# Refining a minibinder against YbeY, round by round

The target is YbeY, a bacterial endoribonuclease involved in ribosomal RNA maturation. The binding site runs from a helix, across several strands, to a long loop, and mixes hydrophobic patches with charged side chains.

Target sequence: MREIDVQFATNDECPSETQIQHWALTALVQQKKNGALVIRVVDETEMTSLNYQFRKKNKPTNVLSFACQLPPSLKGDILGDIVICASVVAQEAKEQQKPIAAHWAHMVVHGVLHLLGHDHEKDDEATVMESEEVMILRELGFSDPYRVEHCDE

Starting minibinder, 71 residues: HSQEEVEETAQELAEYVAKWLKDKGVKSKDIMKPSFIRMDVLKLYAKQQGFSEEEIEEIEELMRKIIKELA

The two are predicted to dock like this:
């Protein structure tokens, strides 16, 4: 069973609940994983507070992921939380000259893969995670976010 | 669910959060901020256990009080 709960804690422009759910569900299906997770969309103030609390960096970031491991006495199928800062995602999309929907989808997929235990800890781990992201994004109809674009000539 | 089940669930979830924050090295001053204490995912857990929306709101309120006391 897969359940994606989206919480909007900002008035900033962001994708619809249905779009965010679709991107996260596609990642879970592609990874052959079940479980429930929360995606919370926040402003820069909340993200800065979280980034400082957990990473000791006094600035916002695009995505934070918090895997959940409940004690055995609390039976549940909860993967964890993903927190996304809408304004940072929009700024990054503008700076990178990417469609905002493509960048949002990438951030959602990236956060889900982190919850599933993907990481950069092993020598080639970043390459593996990036290839999984590209595969999921391609299924969603988005181009490779890591490919350097050639100039239109 | 009974009132006792609501309070017991809130206590157990609050103890999990307090331990998790301590393990992450989050200072007590940071715990007092309302921005994020894993509340949304733990409300989703309560929903999976069959608590009503009203019961989930009570669980959240109790958890915030208990976490504040545990800090």
């Amino acid at each position: 069973m897969r359940e994606i709960d989206v919480q909007f804690a900002t008035n900033d422009e962001c994708p619809s609940e249905t779009q965010i759910q679709h991107w996260a569900l596609t990642a879970l299906v592609q990874q052959k994983k079940n479980g429930a997770l929360v995606i919370r969309v926040v402003d820069e103030t909340e993200m800065t507070s979280l980034n400082y609390q957990f990473r000791k960096k006094n600035k916002p970031t695009n995505v934070l992921s918090f895997a959940c491991q409940l004690p055995p006495s609390l039976k549940g199928d909860i993967l964890g939380d993903i927190v996304i800062c809408a304004s940072v995602v929009a700024q990054e999309a503008k700076e990178q000259q990417k469609p905002i929907a493509a960048h949002w989808a990438h951030m959602v997929v990236h956060g889900v893969l982190h919850l599933l235990g993907h990481d950069h800890e092993k020598d080639d781990e970043a390459t593996v995670m990036e290839s999984e992201e590209v595969m999921i994004l391609r299924e969603l109809g988005f181009s490779d976010p890591y490919r350097v674009e050639h100039c239109d000539e | 669910h009974s009132q006792e089940e609501v309070e017991e669930t809130a206590q157990e979830l609050a103890e999990y959060v307090a331990k998790w924050l301590k393990d992450k090295g989050v200072k007590s001053k940071d715990i007092m901020k309302p921005s994020f204490i894993r509340m949304d995912v733990l409300k989703l857990y309560a929903k999976q256990q069959g608590f009503s929306e009203e019961e989930i709101e009570e669980i959240e309120e109790l958890m915030r009080k208990i976490i504040k006391e545990l800090a």

Every structure and change in binding described here is computed, not measured. Each round alters the running best and is judged against it.

## Round 1: R38H

The thing to know about R38H is that it is predicted to strengthen the interaction greatly. In the loop before binder helix 3, arginine touches target F66 and C68, hydrogen-bonds to the F66 and A67 backbone, and forms a salt bridge with D81. Histidine keeps the packing and the A67 bond, and hydrogen-bonds to D81 through both side chain and backbone.

Binder I37 also settles against target F54 and F66, suggesting that the compact ring seats the whole loop better. R38H is carried forward.

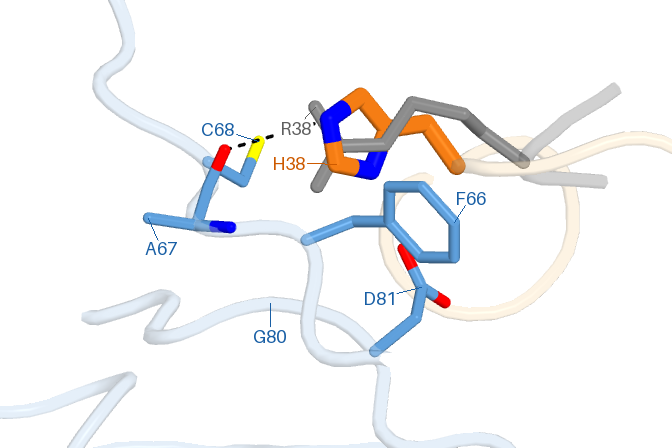
R38H beside target F66, A67, C68 and D81, with the old side chain gray, the new one orange and target residues blue. These views use one predicted model apiece and draw its polar contacts as dashes; some don't hold up in repeat predictions, and the text doesn't count them.

## Round 2: L42W

If L42W goes ahead, the running best is expected to remain the better binder by far. Leucine on binder helix 3 rests against target L70, whereas tryptophan finds no stable partner. The salt bridge from binder K47 to target E3 also disappears, so the bulky ring may be shifting the helix.

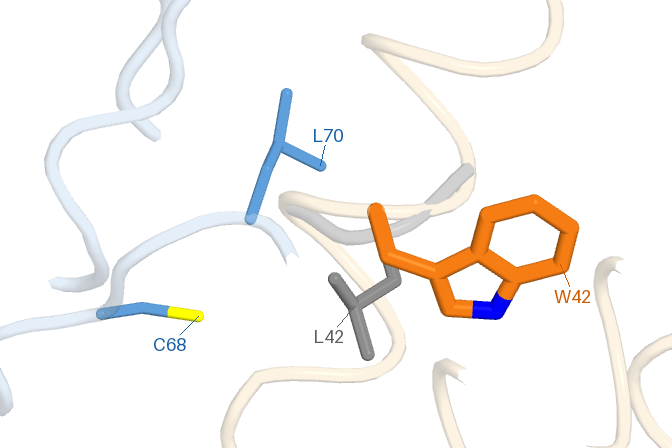
L42W beside target C68 and L70.

## Round 3: Y45D

The likely effect of Y45D is that modelled binding gets much weaker. Tyrosine reaches from binder helix 3 across target loop residues L70, L74, G76 and I78, while aspartate reaches only I78. A short, charged side chain probably leaves this largely hydrophobic patch poorly covered.

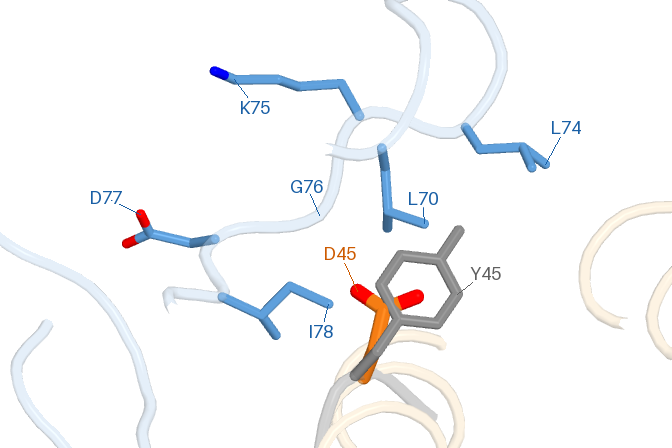
Y45D with target L70, L74, G76 and I78.

## Round 4: I37D

Against the running best, I37D likely loses on predicted binding. This binder loop isoleucine nestles among target L50, F54 and F66, and aspartate holds none of them. Binder F36 picks up contacts with both target phenylalanines, but apparently cannot make up for the missing hydrophobic side chain.

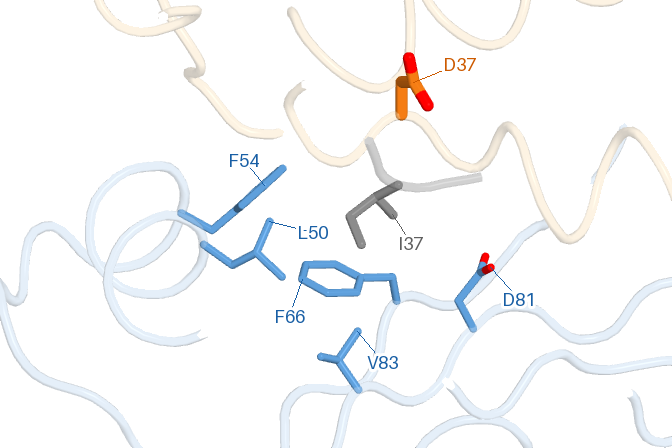
I37D near target L50, F54, F66 and D81.

## Round 5: H38Q

The thing to know about H38Q is that it weakens the computed interaction. Glutamine retains the hydrogen bond to the target's A67 backbone but gives up histidine's packing against F66 and C68 and its bonds to D81. Being able to hydrogen-bond seems insufficient without the ring's shape.

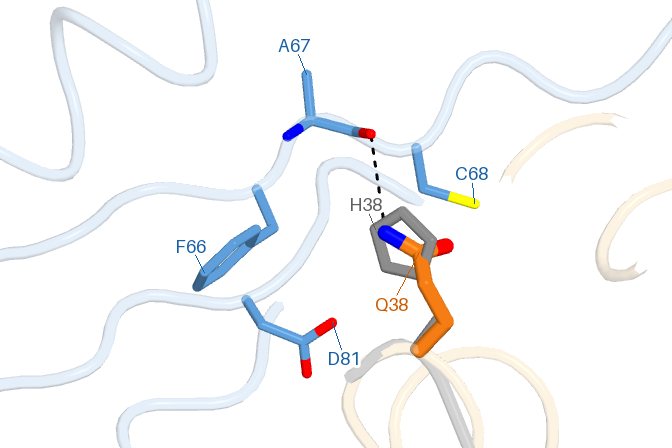
H38Q with target F66, A67, C68 and D81.

## Round 6: D30T

If D30T goes ahead, the running best is predicted to be roughly matched. Aspartate and threonine on binder helix 2 both merely graze target Q53, so there is probably little to gain or lose. The binder keeps D30.

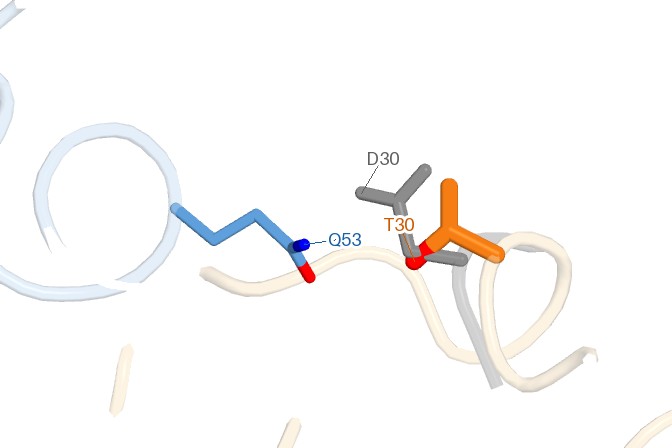
D30T beside target Q53.

## Round 7: D30N

The expected effect of D30N is that binding gets neither stronger nor weaker. Asparagine removes the charge while keeping a similar shape, and contact with target Q53 stays marginal. Two neutral replacements now suggest that this charge matters little, and neither is adopted.

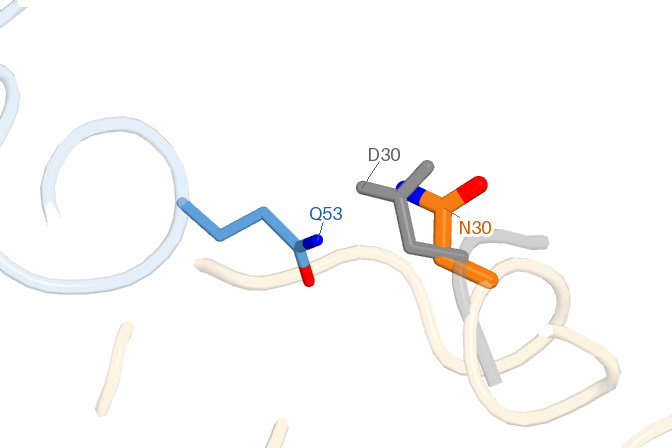
D30N beside target Q53.

## Round 8: P34Y

Against the running best, P34Y likely wins on predicted binding. Proline in binder helix 2 has no lasting contact with the target. Tyrosine reaches the target helix, hydrogen-bonding to S49 and lying against L50, Q53 and F54.

A large ring with a polar tip plausibly suits this mixed surface well enough to outweigh the lost contact between binder I37 and target L50. P34Y joins R38H in the running best.

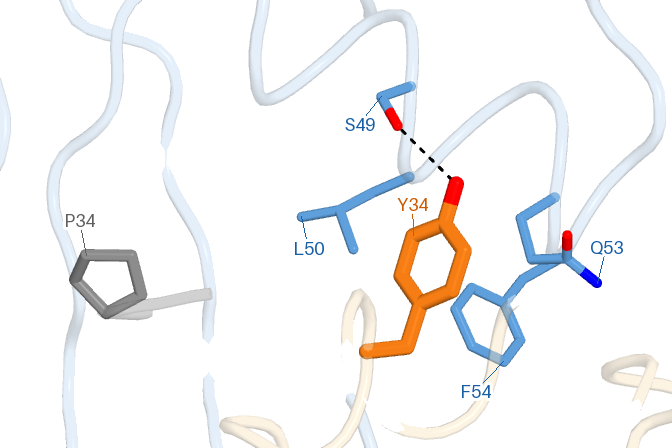
P34Y with target S49, L50, Q53 and F54, the old binder laid onto the new pose.

## Round 9: K33R

The thing to know about K33R is that it leaves predicted binding essentially alone. Lysine on binder helix 2 only brushes target S49, while arginine hydrogen-bonds to it. Such a bond may earn little when water competes and a flexible side chain must be held still. The binder keeps K33.

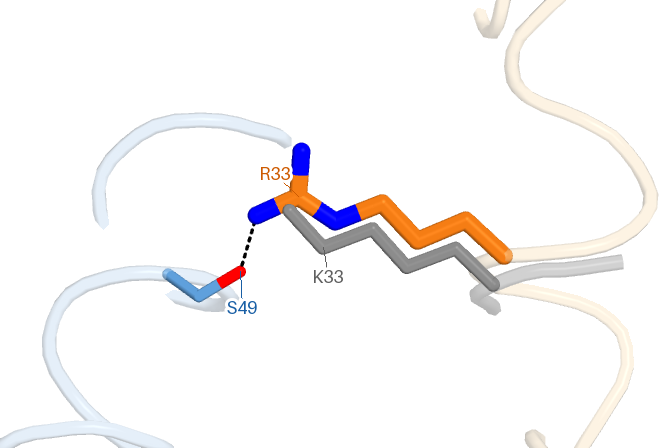
K33R beside target S49.

## Round 10: K47R

If K47R goes ahead, the variant is expected to bind about as well as the running best. Either residue on binder helix 3 forms a salt bridge with target E3, which seems indifferent to the source of the positive charge. Lysine stays.

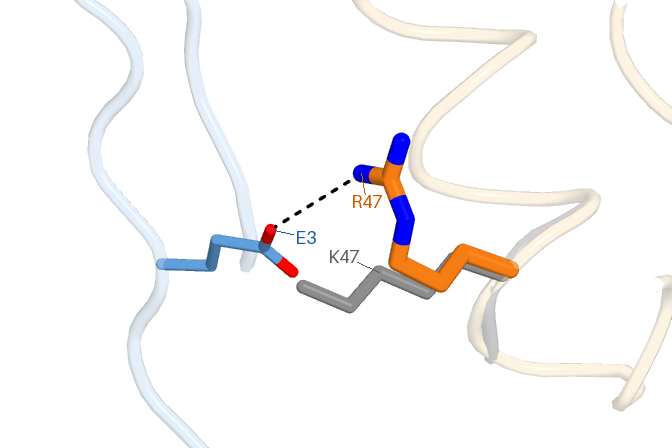
K47R beside target E3.

## Round 11: Y34H

The likely effect of Y34H is that computed binding gets weaker. Histidine touches and hydrogen-bonds to target Q53, but loses tyrosine's contacts with S49, L50 and F54. The smaller, more polar ring appears unable to span this face of the target helix.

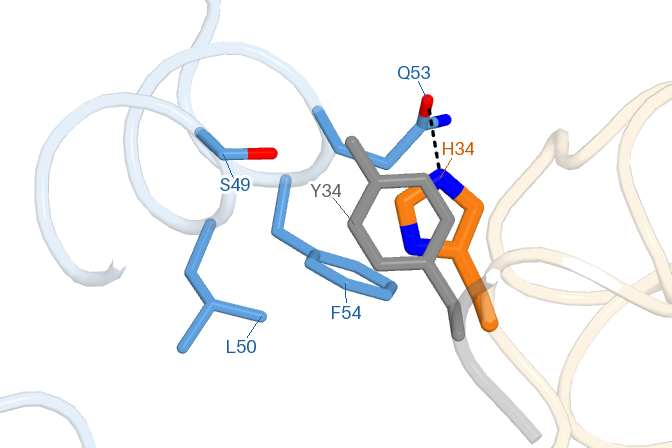
Y34H with target S49, L50, Q53 and F54.

## Round 12: Y34S and I37W

Against the running best, Y34S with I37W is predicted to lose heavily on binding. Serine gives up tyrosine's hold on the target helix, and tryptophan loses isoleucine's contacts with target F54 and F66. Neither finds a stable replacement. One may be too small and the other too large, but their effects cannot be separated here.

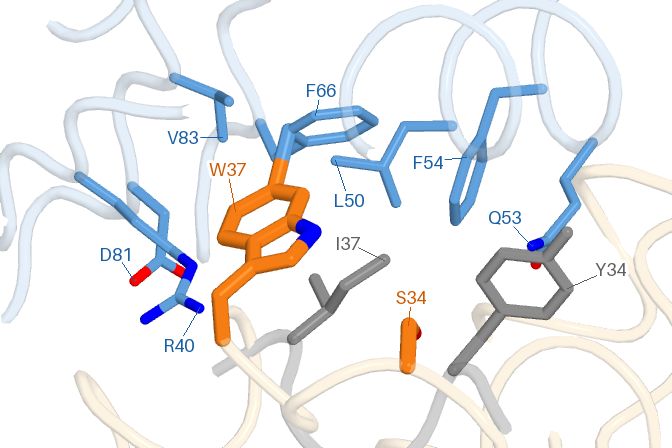
Y34S and I37W near target L50, Q53, F54 and F66.

## Round 13: I37K

The thing to know about I37K is that it sharply weakens the predicted interaction. The variant cannot be placed reliably on the target, so there are no new contacts to interpret. As with aspartate, a charged side chain is probably a poor replacement for isoleucine against target F54 and F66.

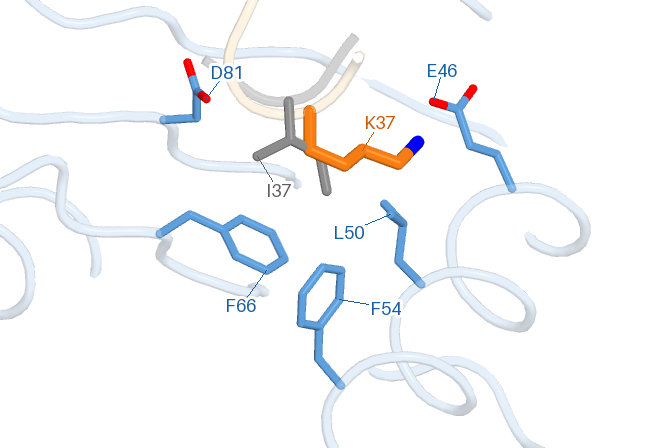
I37K near target L50, F54, F66 and D81.

## Round 14: Y16S and I37W

If Y16S and I37W go ahead, the running best is expected to stay far ahead as a binder. On binder helix 1, serine keeps the bond to the target's Q69 backbone and touches P71, but loses tyrosine's packing against C68, Q69 and L70.

Tryptophan this time meets target R40, F66, D81 and V83, though not F54. Meanwhile, binder H38 loses its contacts with target F66 and A67 and one bond to D81. The large ring may be dislodging its neighbor, although neither substitution is tested alone.

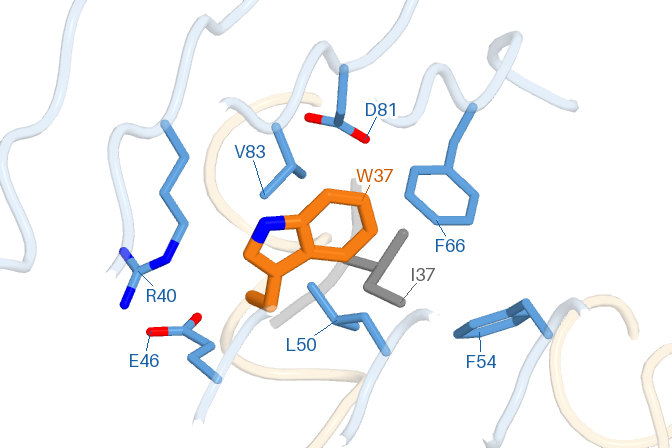
I37W with target R40, F54, F66, D81 and V83.

## Round 15: D40E and Y45Q

The predicted effect of D40E with Y45Q, both on binder helix 3, is that binding gets weaker. Glutamate touches target Q7 and V38, but loses aspartate's hydrogen bond to Q7 and brings its negative charge near target D5. Glutamine bonds to the target's K75 backbone instead of L74's, and of tyrosine's packing partners retains only I78. Charge repulsion, reduced loop coverage or both could be responsible.

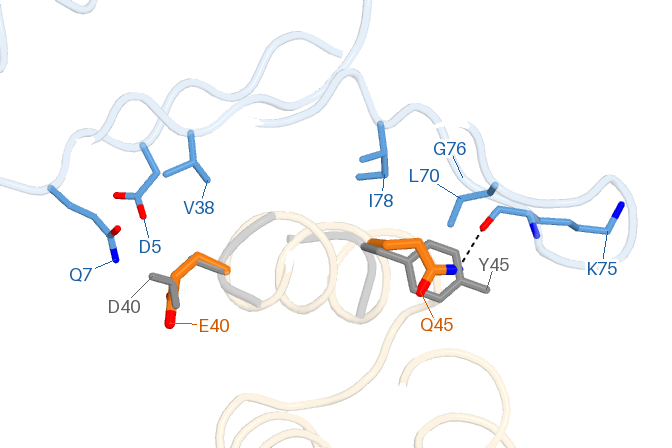
D40E and Y45Q with target D5, Q7, L70, K75 and I78.

## Round 16: L13I

Against the running best, L13I likely loses on modelled binding. Leucine on binder helix 1 only skims target L70 and L74, so losing that touch hardly explains the result. Binder Y16 also parts from target L70, hinting that isoleucine's different branching disturbs nearby packing.

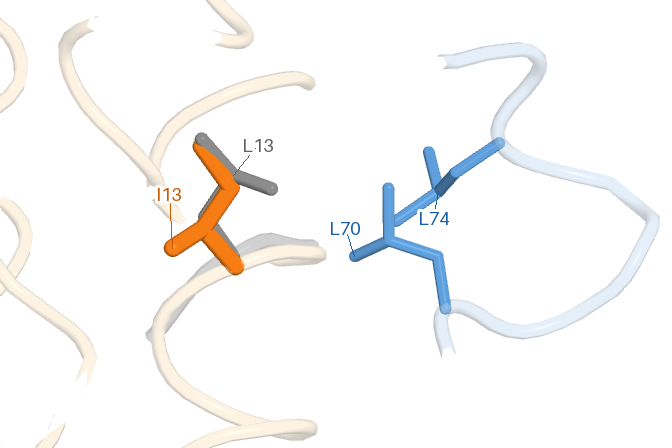
L13I beside target L70 and L74.

## Round 17: M39I and L44F

The thing to know about M39I with L44F is that the pair strengthens the predicted interaction. Both sit on binder helix 3, where position 39 has no persistent target contact before or after. Phenylalanine keeps leucine's contacts with target E3 and A36 and adds D5. Binder V41 gains target A36 while losing C68, and binder L42 gains target I78.

The broader ring may cover the strands better, but an indirect contribution from M39I cannot be excluded. Both substitutions are carried forward.

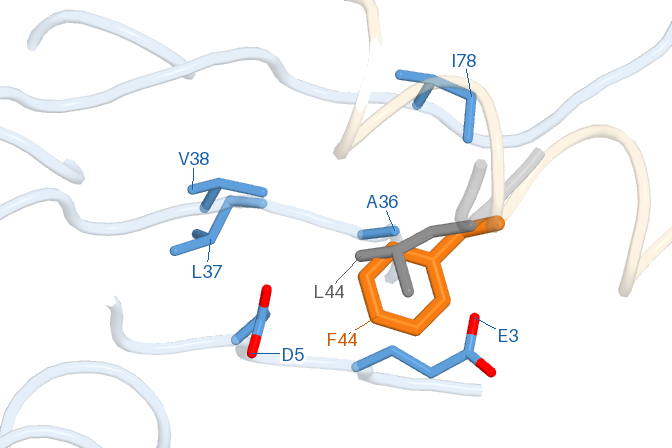
L44F with target E3, D5 and A36.

## Round 18: H38I

If H38I goes ahead, the running best is predicted to remain much the better binder. Isoleucine makes only glancing contact with target F66 and D81, and histidine's hydrogen bonds to A67 and D81 vanish. A branched hydrocarbon seems unable to replace a flat, polar ring here.

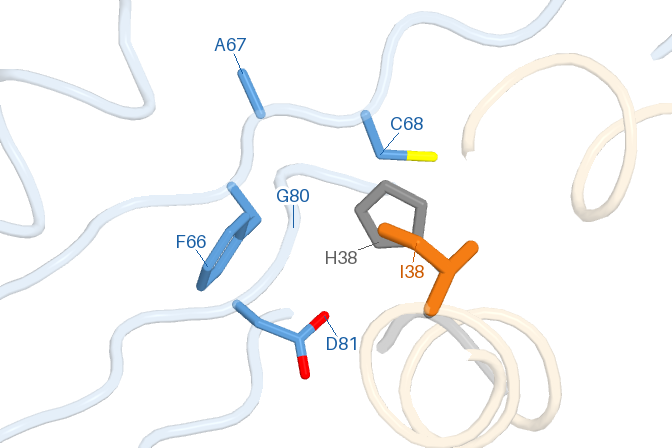
H38I with target F66, A67, C68 and D81.

## Round 19: F36H

The likely effect of F36H is that modelled binding stays about the same. Phenylalanine on binder helix 2 leans against target R40 and L50, while histidine only grazes R40 and E46. The lost packing apparently contributes little, though the contacts do not show why. The binder keeps F36.

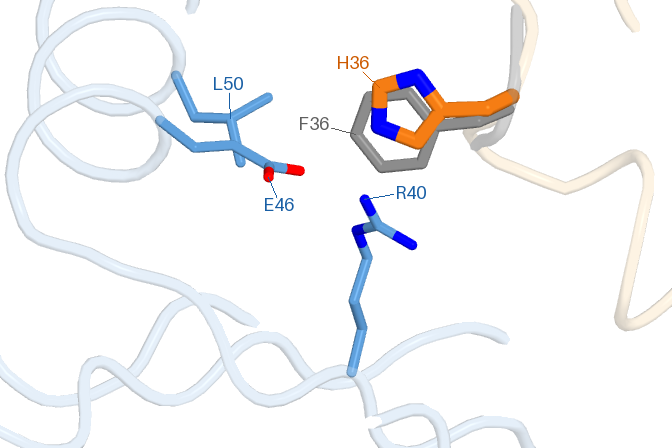
F36H with target R40, E46 and L50.

## The best design and what the target favors

The best design carries R38H, P34Y, M39I and L44F. It has a confidently modelled interface and is predicted to bind far better than the start.

Final sequence: HSQEEVEETAQELAEYVAKWLKDKGVKSKDIMKYSFIHIDVLKFYAKQQGFSEEEIEEIEELMRKIIKELA

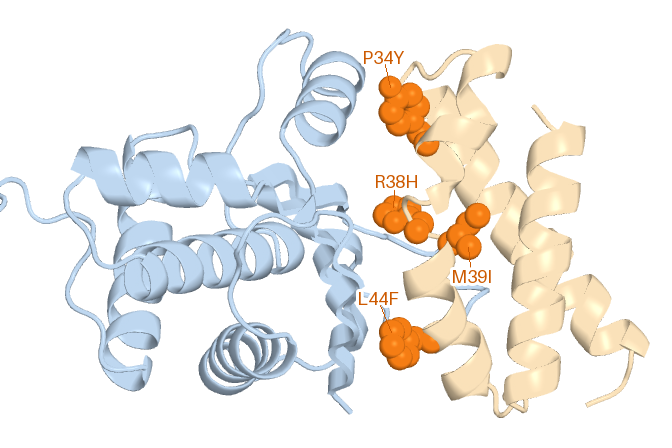
The final complex, with the target pale blue, the binder pale orange and side chains that differ from the start as orange spheres.

At the center of the interface, the predictions favor a closely fitted binder loop. Position 37 suits a moderately sized hydrophobic residue against target F54 and F66. Position 38 suits histidine, which combines packing with hydrogen bonds to target A67 and D81 and outranks arginine, glutamine and isoleucine.

On either side, they favor large aromatic residues on the binder: Y34 on the target helix and Y45 on the target loop. Binder F44 over the strands and Y16 by the loop fit this pattern, although their evidence comes from paired substitutions. Leucine is preferred over the alternatives tried at binder positions 13 and 42, while positions 30, 33, 36 and 47 tolerate the tested changes without benefit.

The predictions argue against charge at binder position 37, tryptophan's bulk at 42, and smaller polar replacements at 34 or 45. Less certainly, they also discourage tryptophan at 37 and a longer acidic side chain at 40, close to target D5.